# A helical minibinder against a gliding motility-associated protein

The target was a gliding motility-associated C-terminal domain-containing protein from Bacteroidota, and the sequence used may represent just one of its domains.

Target sequence: MDCPRTFCRNVQANVLPLVDLPNAFTPLSGDVNAVLKVKGFGISKMKFEIWNRWGQKLFETADQQQGWNGTYQGIVQPMDVYMYTLSVEFFDGSKVIRKGDITLIR

Starting binder, 93 residues: SKRLRRLFRRFVRYVMAIVQSVMSGLNSGSMKAKEARRRLDELAKQMKNFENDIKKIAGDDDKEILAEIKKFREQFYDFSEDILEEAEKKESQ

Folding the sequences together gives this model.
């Protein structure tokens, strides 16, 4: 849930630059953009979820080494805008929750 | 134990602050890859020393925090390698 402050976005904190998630990926590219993964440092626990526009959960992981390859139960998902939620607890005990859009490009 | 977890949290904050400082310096151009490598290598030594010190005082019920320290160290090595490789590549171009 976003804060109702002046930015209506998370205010940048000391640890936010250390967590990165691209806003687009290309599952058929064969490069680092082919799998959508959370990058970062200091992550103790996380939950990363992908949802389609109808509210169906397509992917979830608590493992930073795992990412979404654009499929659901073996079925290739169409080019579209998807939603993500990401919750992170860092090793110092601080917590961040982010939500946003991911564009699947083919 | 609560004391070991407090020590670990303080150490995490220290490490993350230095990593952020290095990234900021690399992004702004105020720090060269050579200096970044020097700082991150020193931090790696401090990481090993911290882990060894905690192992000396850890008891049987501290296995979880030791696992967390190991996980943090592994993330540090992976992240450091990535940012140094990128910085060194840019300077060699």
């Amino acid at each position: 849930m976003d804060c109702p402050r002046t930015f209506c976005r998370n205010v940048q904190a000391n640890v936010l630059p250390l967590v990165d998630l691209p806003n687009a990926f290309t599952p058929l590219s064969g490069d680092v953009n082919a799998v959508l993964k959370v990058k970062g440092f200091g992550i103790s626990k996380m939950k990363f979820e992908i949802w389609n526009r109808w509210g169906q959960k397509l992917f979830e992981t608590a493992d930073q080494q795992q990412g979404w390859n654009g499929t659901y139960q073996g079925i290739v998902q169409p080019m579209d805008v998807y939603m993500y939620t990401l919750s992170v607890e860092f090793f110092d005990g601080s917590k961040v929750i982010r939500k946003g859009d991911i564009t699947l490009i083919r | 134990s609560k004391r070991l977890r407090r020590l670990f949290r303080r150490f995490v904050r220290y490490v993350m602050a230095i990593v952020q400082s290095v990234m900021s310096g690399l992004n702004s151009g105020s720090m060269k890859a050579k200096e970044a490598r020097r700082r991150l290598d020193e931090l790696a030594k401090q990481m090993k020393n911290f882990e060894n010190d905690i192992k000396k005082i850890a008891g049987d019920d501290d296995k979880e925090i030791l696992a967390e320290i190991k996980k943090f160290r592994e993330q540090f090595y992976d992240f450091s390698e990535d940012i140094l490789e990128e910085a060194e590549k840019k300077e060699s171009q």

The site consisted largely of loops. Target L18, F41, F90 and F91 offered hydrophobic surface, the backbone from target G42 to S44 offered hydrogen-bonding groups, and target D92 added a negative charge. All structures and effects on binding were computed, not measured.

The starting binder met this site with helices 1 and 3. From helix 1, M16 reached target L18, F41, G42 and F90, while R9, V12 and R13 gathered around target D92. From helix 3, F72, F76 and F79 lay against target F41, and K71 and Q75 hydrogen-bonded to the target backbone.

Each design was made from, and compared with, the best one so far, called the template. Residues belong to the binder unless marked as the target's.

## The hydrophobic face and the rim at target D92

The first design combined V to I at position 12, M to L at 16, F to Y at 72 and F to S at 79, and was far inferior by the score. No reliable binding pose emerged. All four original residues had touched target phenylalanines, so a disrupted hydrophobic fit was plausible, though no single substitution could be blamed.

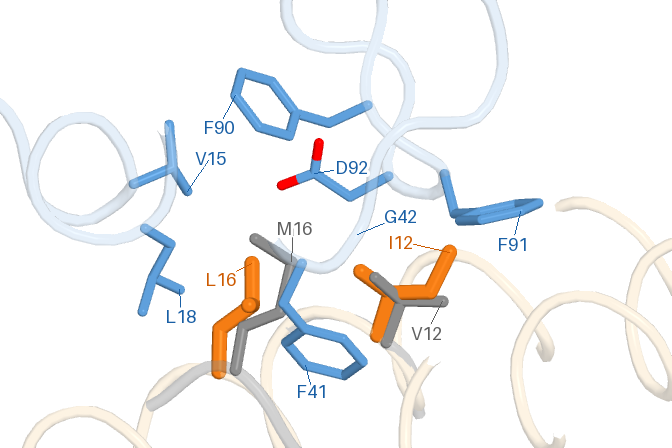
M to L at 16 and V to I at 12, with old side chains gray, new ones orange, and target residues including F41 and F91 blue. These views use one predicted model apiece and draw its polar contacts as dashes; the text follows the consensus of the predictions, so the two can differ.

With R to M at position 9 alone, the modelled interface deteriorated. Methionine still touched target D92, as arginine had. Losing a positive charge beside that carboxylate may have mattered, although R9 had formed no salt bridge with it.

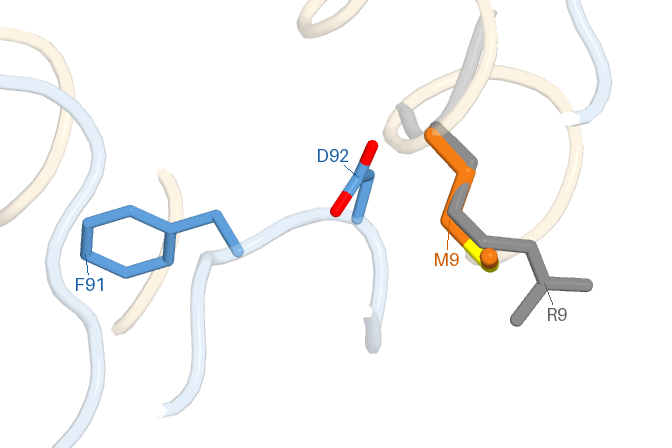
R to M at 9, beside target F91 and D92.

Pairing R to Q at position 9 with V to E at 12 gave a far inferior score. The binder could no longer be placed with confidence. V12 had rested against target F91 and D92, where a glutamate would probably face both burial of its charge and repulsion from the aspartate.

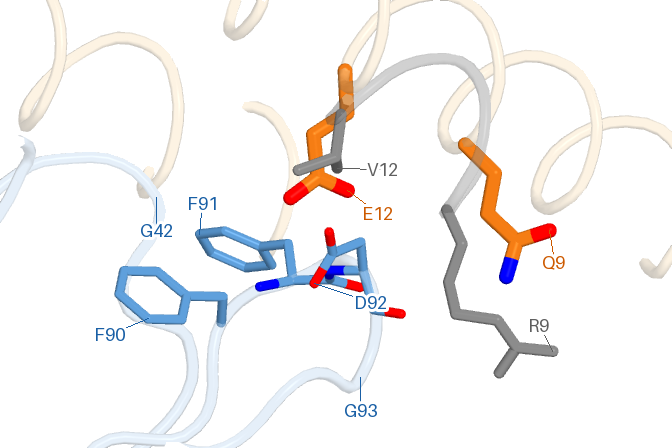
V to E at 12 and R to Q at 9, with target F91 and D92.

The next design carried R to E at position 9, K to R at 71, F to N at 72 and F to Y at 76, and the modelled interface deteriorated sharply. F72 had spanned target F41, G42 and F91, whereas N72 reached only the last of these, and E9 put an acid against target D92. R71 and Y76 preserved their predecessors' contacts. Lost aromatic cover and charge repulsion may have outweighed a new salt bridge from D82 to target K39.

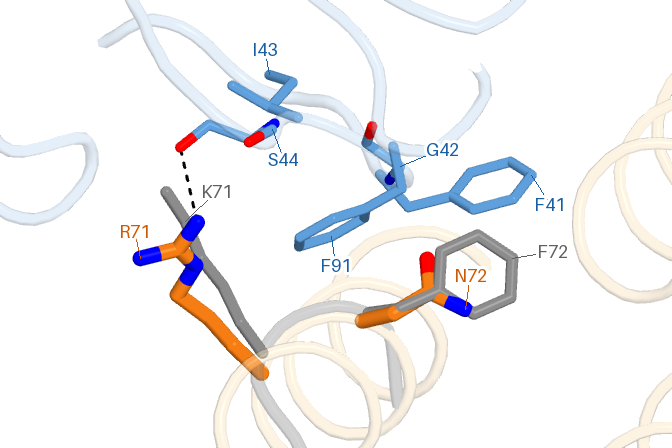
K to R at 71 and F to N at 72, with target F41, S44 and F91.

Substituting V to M at position 15, M to A at 16, V to P at 19 and Q to V at 75 made the design far inferior by the score. It had no dependable pose. Each replaced residue had touched target F41. Alanine offers little of methionine's reach, proline disrupts helices, and valine cannot reproduce the hydrogen bonds from Q75 to the backbone of target G42 and I43.

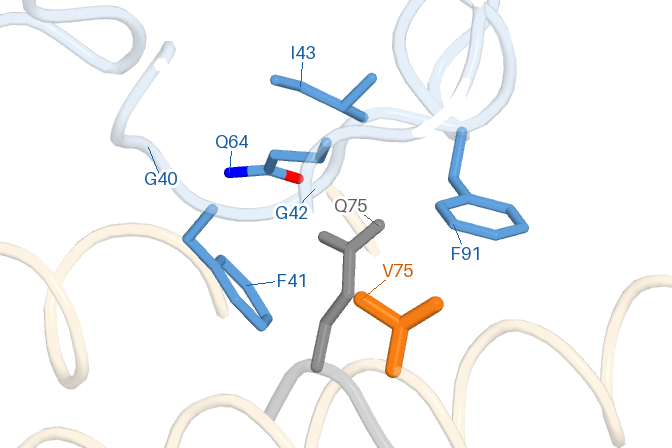
Q to V at 75, near target F41, G42 and I43.

The modelled interface also deteriorated greatly with V to T at position 12, M to D at 16, K to Q at 71 and Q to R at 75. The pose was too uncertain to assign new contacts. Placing aspartate in the hydrophobic surroundings of M16 was a likely cost, but was not tested separately.

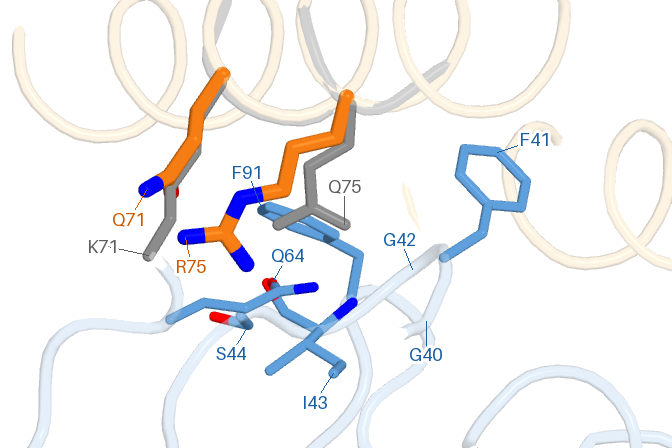
Q to R at 75 and K to Q at 71, along target G42, I43 and S44.

## Helix 1 and the surfaces around target F41 and F91

A single substitution, Y to A at position 14, proved superior by the score. Neither residue made steady contact with the target, and the only contact change was that M16 left target G42, so the contacts did not explain the gain. Alanine's preference for helices may have helped. This design became the template.

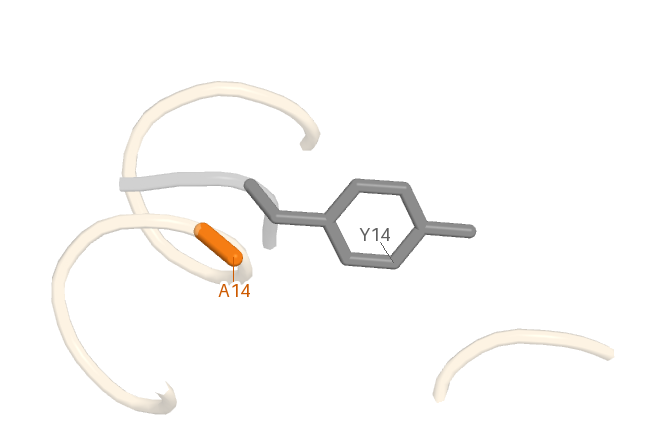
Y to A at 14, with no target residue close enough to be drawn.

After F to A at position 72 and F to W at 76, the modelled interface deteriorated. A72 still touched target F41 and F91 but lost target G42, while W76 stayed on target F41. The pose shifted: V12 and V19 lost their contacts, as M47 reached target F41 and Q75 reached target Q64. Redistributing bulk along helix 3 apparently loosened the seating of helix 1.

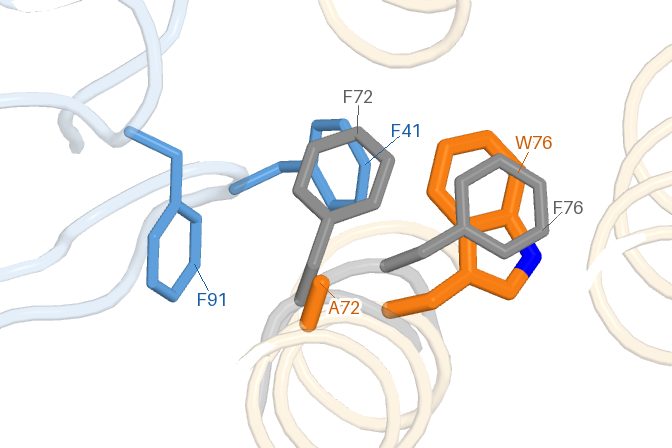
F to A at 72 and F to W at 76, with target F41 and F91.

Together, V to A at position 12, R to G at 13, E to D at 68 and K to R at 71 improved the modelled interface. In the template, K71 had only rested on target F91; R71 also hydrogen-bonded to the backbone of target I43 and S44, a role suited to arginine's several donors. A12 and D68 stayed against target F91. Positions 12 and 13 largely withdrew from target D92, which M16 now reached. Their separate effects were unknown, and all four substitutions entered the template.

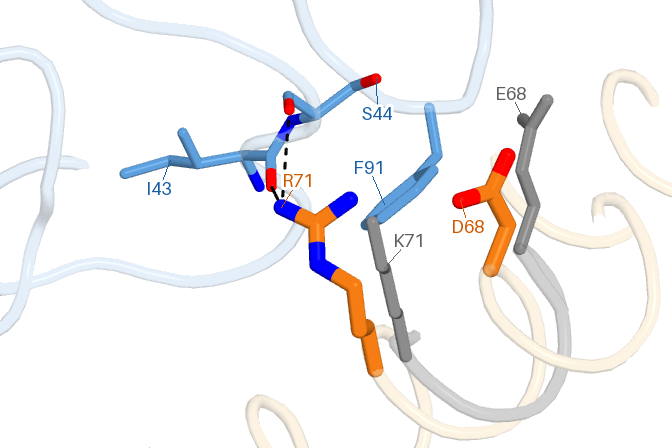
K to R at 71 and E to D at 68, beside target I43, S44 and F91.

A design with R to Y at position 9 and M to F at 23 was inferior by the score. Y9 kept target D92 and added target F91, but lacked arginine's charge. M23 had grazed target P17 and L18, whereas F23 found no steady partner. Either loss could have offset the added aromatic contact.

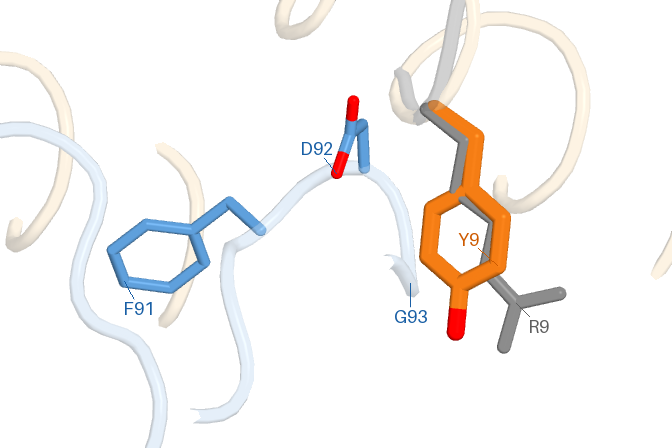
R to Y at 9, near target F91, D92 and G93.

## Helix 3 along the target F41 loop

Changing F to P at position 72 and F to L at 79 caused the modelled interface to deteriorate. P72 lost target F41 and G42, L79 lost target L18 and G40, and R71 gave up its hydrogen bond to target I43. The smaller side chains seemed unable to span neighbouring parts of the site as the rings had, and proline may also have distorted the helix.

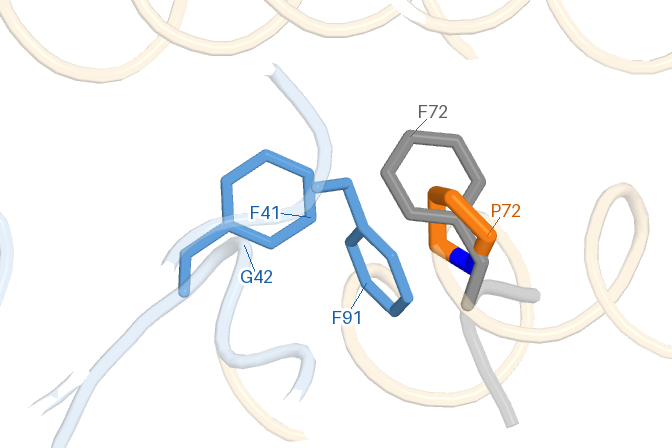
F to P at 72, with target F41, G42 and F91.

F to M at position 8 with Q to M at 75 left the score essentially unchanged. M8 only brushed target F91, where F8 had rested. M75 gave up glutamine's backbone hydrogen bonds but lay against target F41, G42 and F91, while Q20 gained a hydrogen bond to the backbone of target L16. Gains and losses may have balanced, and neither substitution was kept.

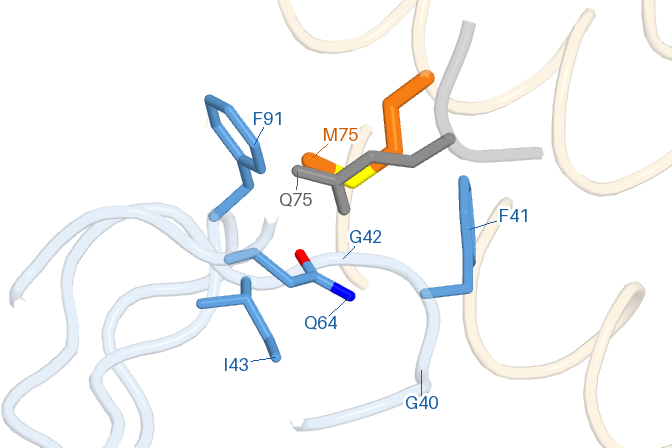
Q to M at 75, among target F41, G42, I43 and F91.

## The middle of helix 1, between target F91 and L18

The combination of A to I at position 12, M to Y at 16, D to L at 68 and F to R at 72 was far inferior by the score. No trustworthy pose was found. Larger residues at 12 and 16 may have crowded the interface, and arginine brought a charge to where F72 had bridged target F41 and F91.

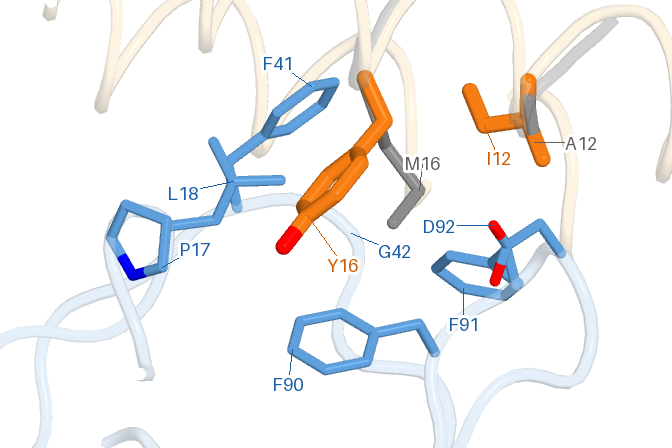
M to Y at 16 and A to I at 12, with target L18, F41, F90 and F91.

On its own, A to W at position 12 made the modelled interface deteriorate severely. Alanine had touched only target F91, and tryptophan extended to target G42, F90 and D92 as well. However, M16 lost target F90 and D92, and Q20 lost target L18. The indole probably gained its contacts by displacing its neighbours, suggesting that this position had little spare room.

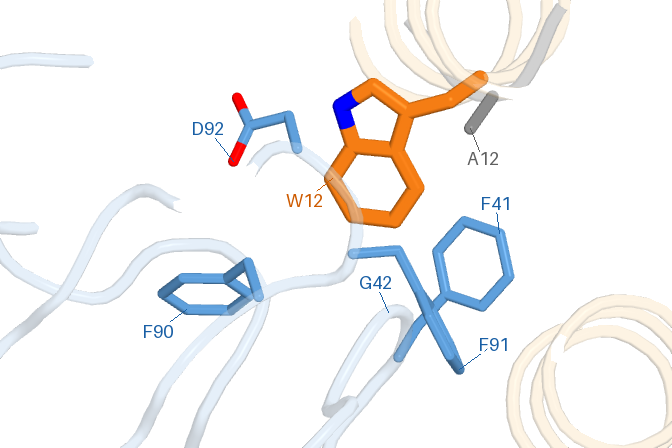
A to W at 12, against target G42, F90, F91 and D92.

R to E at position 9, V to P at 19, D to S at 68 and F to G at 79 produced a far inferior score. E9, P19 and S68 retained the earlier partners, but G79 lost the ring's contacts with target L18, G40 and F41, and binder V15 left target F41. The missing ring, an acid beside target D92 and two helix-weakening residues were all plausible causes.

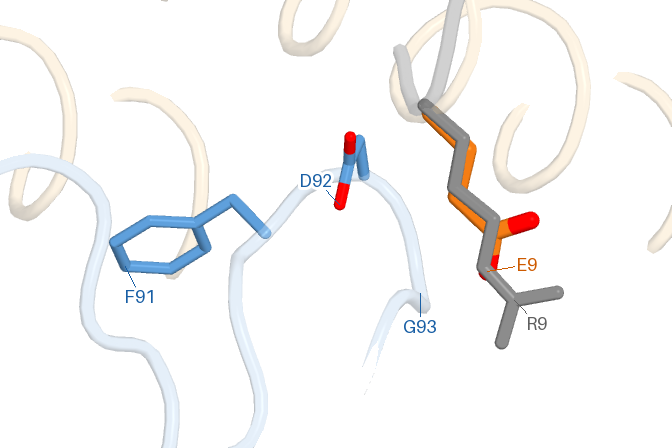
R to E at 9, beside target F91, D92 and G93.

With V to S at position 15 and Q to I at 20, the modelled interface improved. Q20 had touched target L18, and I20 covered target V15 too, a sensible match of aliphatic side chains. S15 only skimmed target F41, but M47 from helix 2 now reached that ring, perhaps using room that valine had vacated. Q75 also gained a hydrogen bond to target Q64. Both substitutions joined the template, with their individual shares unresolved.

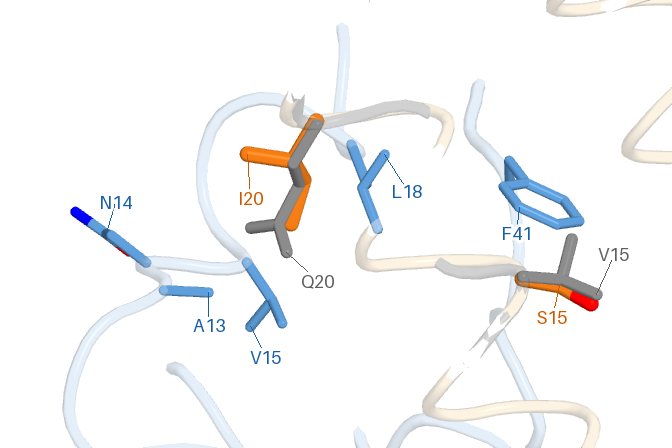
Q to I at 20 and V to S at 15, with target V15, L18 and F41.

## The flanks of target F41

The score held about level after S to A at position 15 and A to G at 44. Alanine at 15 made only marginal contact with target F41, like serine, and position 44 in helix 2 had no steady target contact in either form. The template was retained.

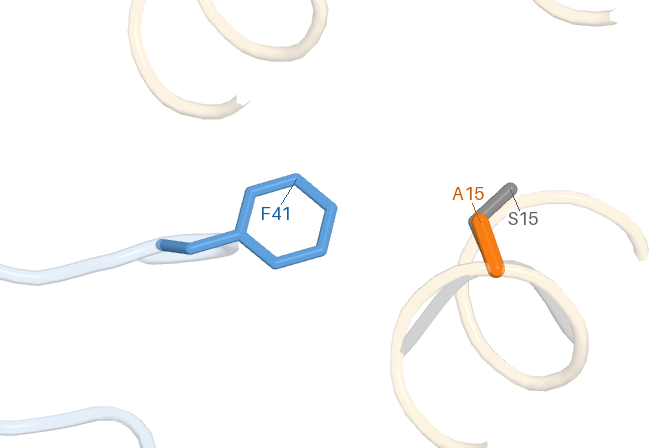
S to A at 15, near target F41.

A design combining R to Q at position 9, I to V at 20, and F to Y at both 72 and 79 was inferior by the score. Q9 and Y72 kept the existing contacts, but the shorter V20 lost target V15, Y79 lost target L18, and Q75 no longer bonded to target Q64. Thinner coverage of the target's aliphatic patch may have contributed.

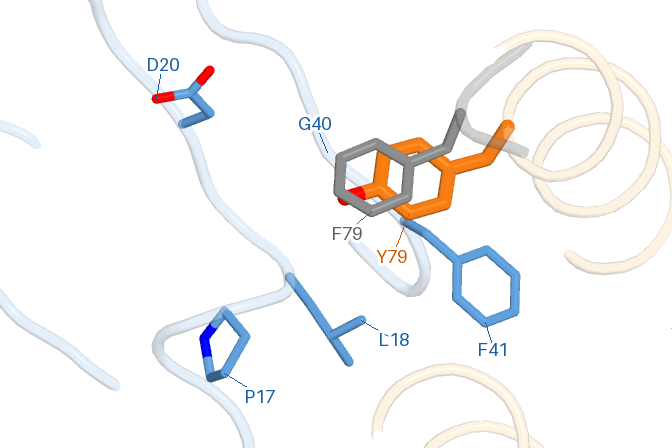
F to Y at 79, with target L18, D20, G40 and F41.

With F to S at position 8, R to H at 9, D to R at 68 and F to Y at 79, the modelled interface deteriorated. R68 added hydrogen bonds to target S44 and the backbone of target F91, and H9 stayed on target D92. However, S8 lost target F91, M47 left target F41, and Q75 lost target I43 and Q64. Y79 again missed target L18, hinting that its hydroxyl fitted poorly there.

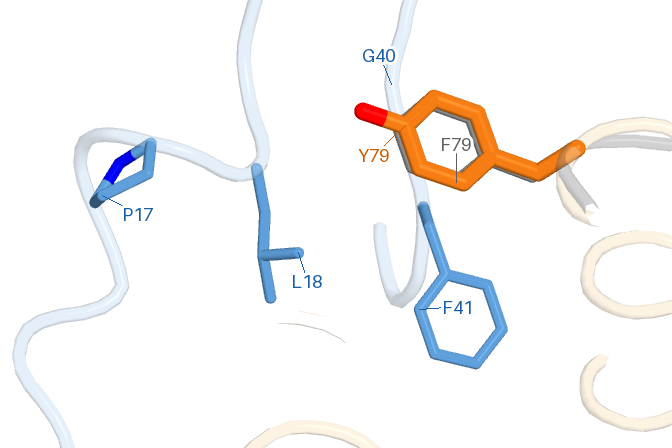
F to Y at 79, near target P17, L18, G40 and F41.

## The interface as a whole

The best design carried Y to A at position 14, then V to A at 12, R to G at 13, E to D at 68 and K to R at 71, and then V to S at 15 and Q to I at 20. It was far superior to the starting binder by the score, and its interface was predicted with confidence.

Final binder: SKRLRRLFRRFAGASMAIVISVMSGLNSGSMKAKEARRRLDELAKQMKNFENDIKKIAGDDDKEILADIKRFREQFYDFSEDILEEAEKKESQ

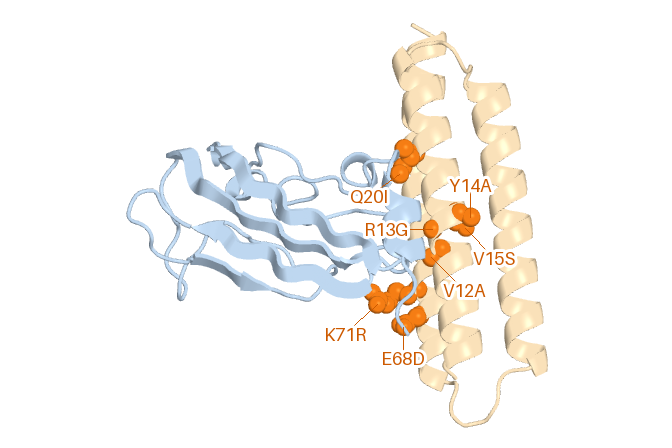
The final complex, with the target pale blue, the binder pale orange and side chains that differ from the start as orange spheres.

The predictions favored a continuous hydrophobic face over target L18, F41 and F91. Flexible M16 and aromatic F72 and F79 carried it, supported by F8, V19, M47 and F76, while I20 extended it to target V15. Every design that replaced M16, F72 or F79 was inferior, although each also held other substitutions.

Around that face, the predictions favored a small residue at 12, arginine at 9 beside target D92, and hydrogen-bond donors at 71 and 75 for the backbone from target G42 to S44. Methionine at 75 was tolerated in one paired substitution. Small residues suited positions 13 to 15, and D82 supplied a salt bridge to target K39.

The clearest things to avoid, each tested alone, were tryptophan's bulk at 12 and exchanging arginine for methionine at 9. With less certainty, the predictions also disfavored acids at 9 or 12, charges at 16 or 72, proline in either contacting helix, and smaller or more polar replacements for the phenylalanines at 72 and 79.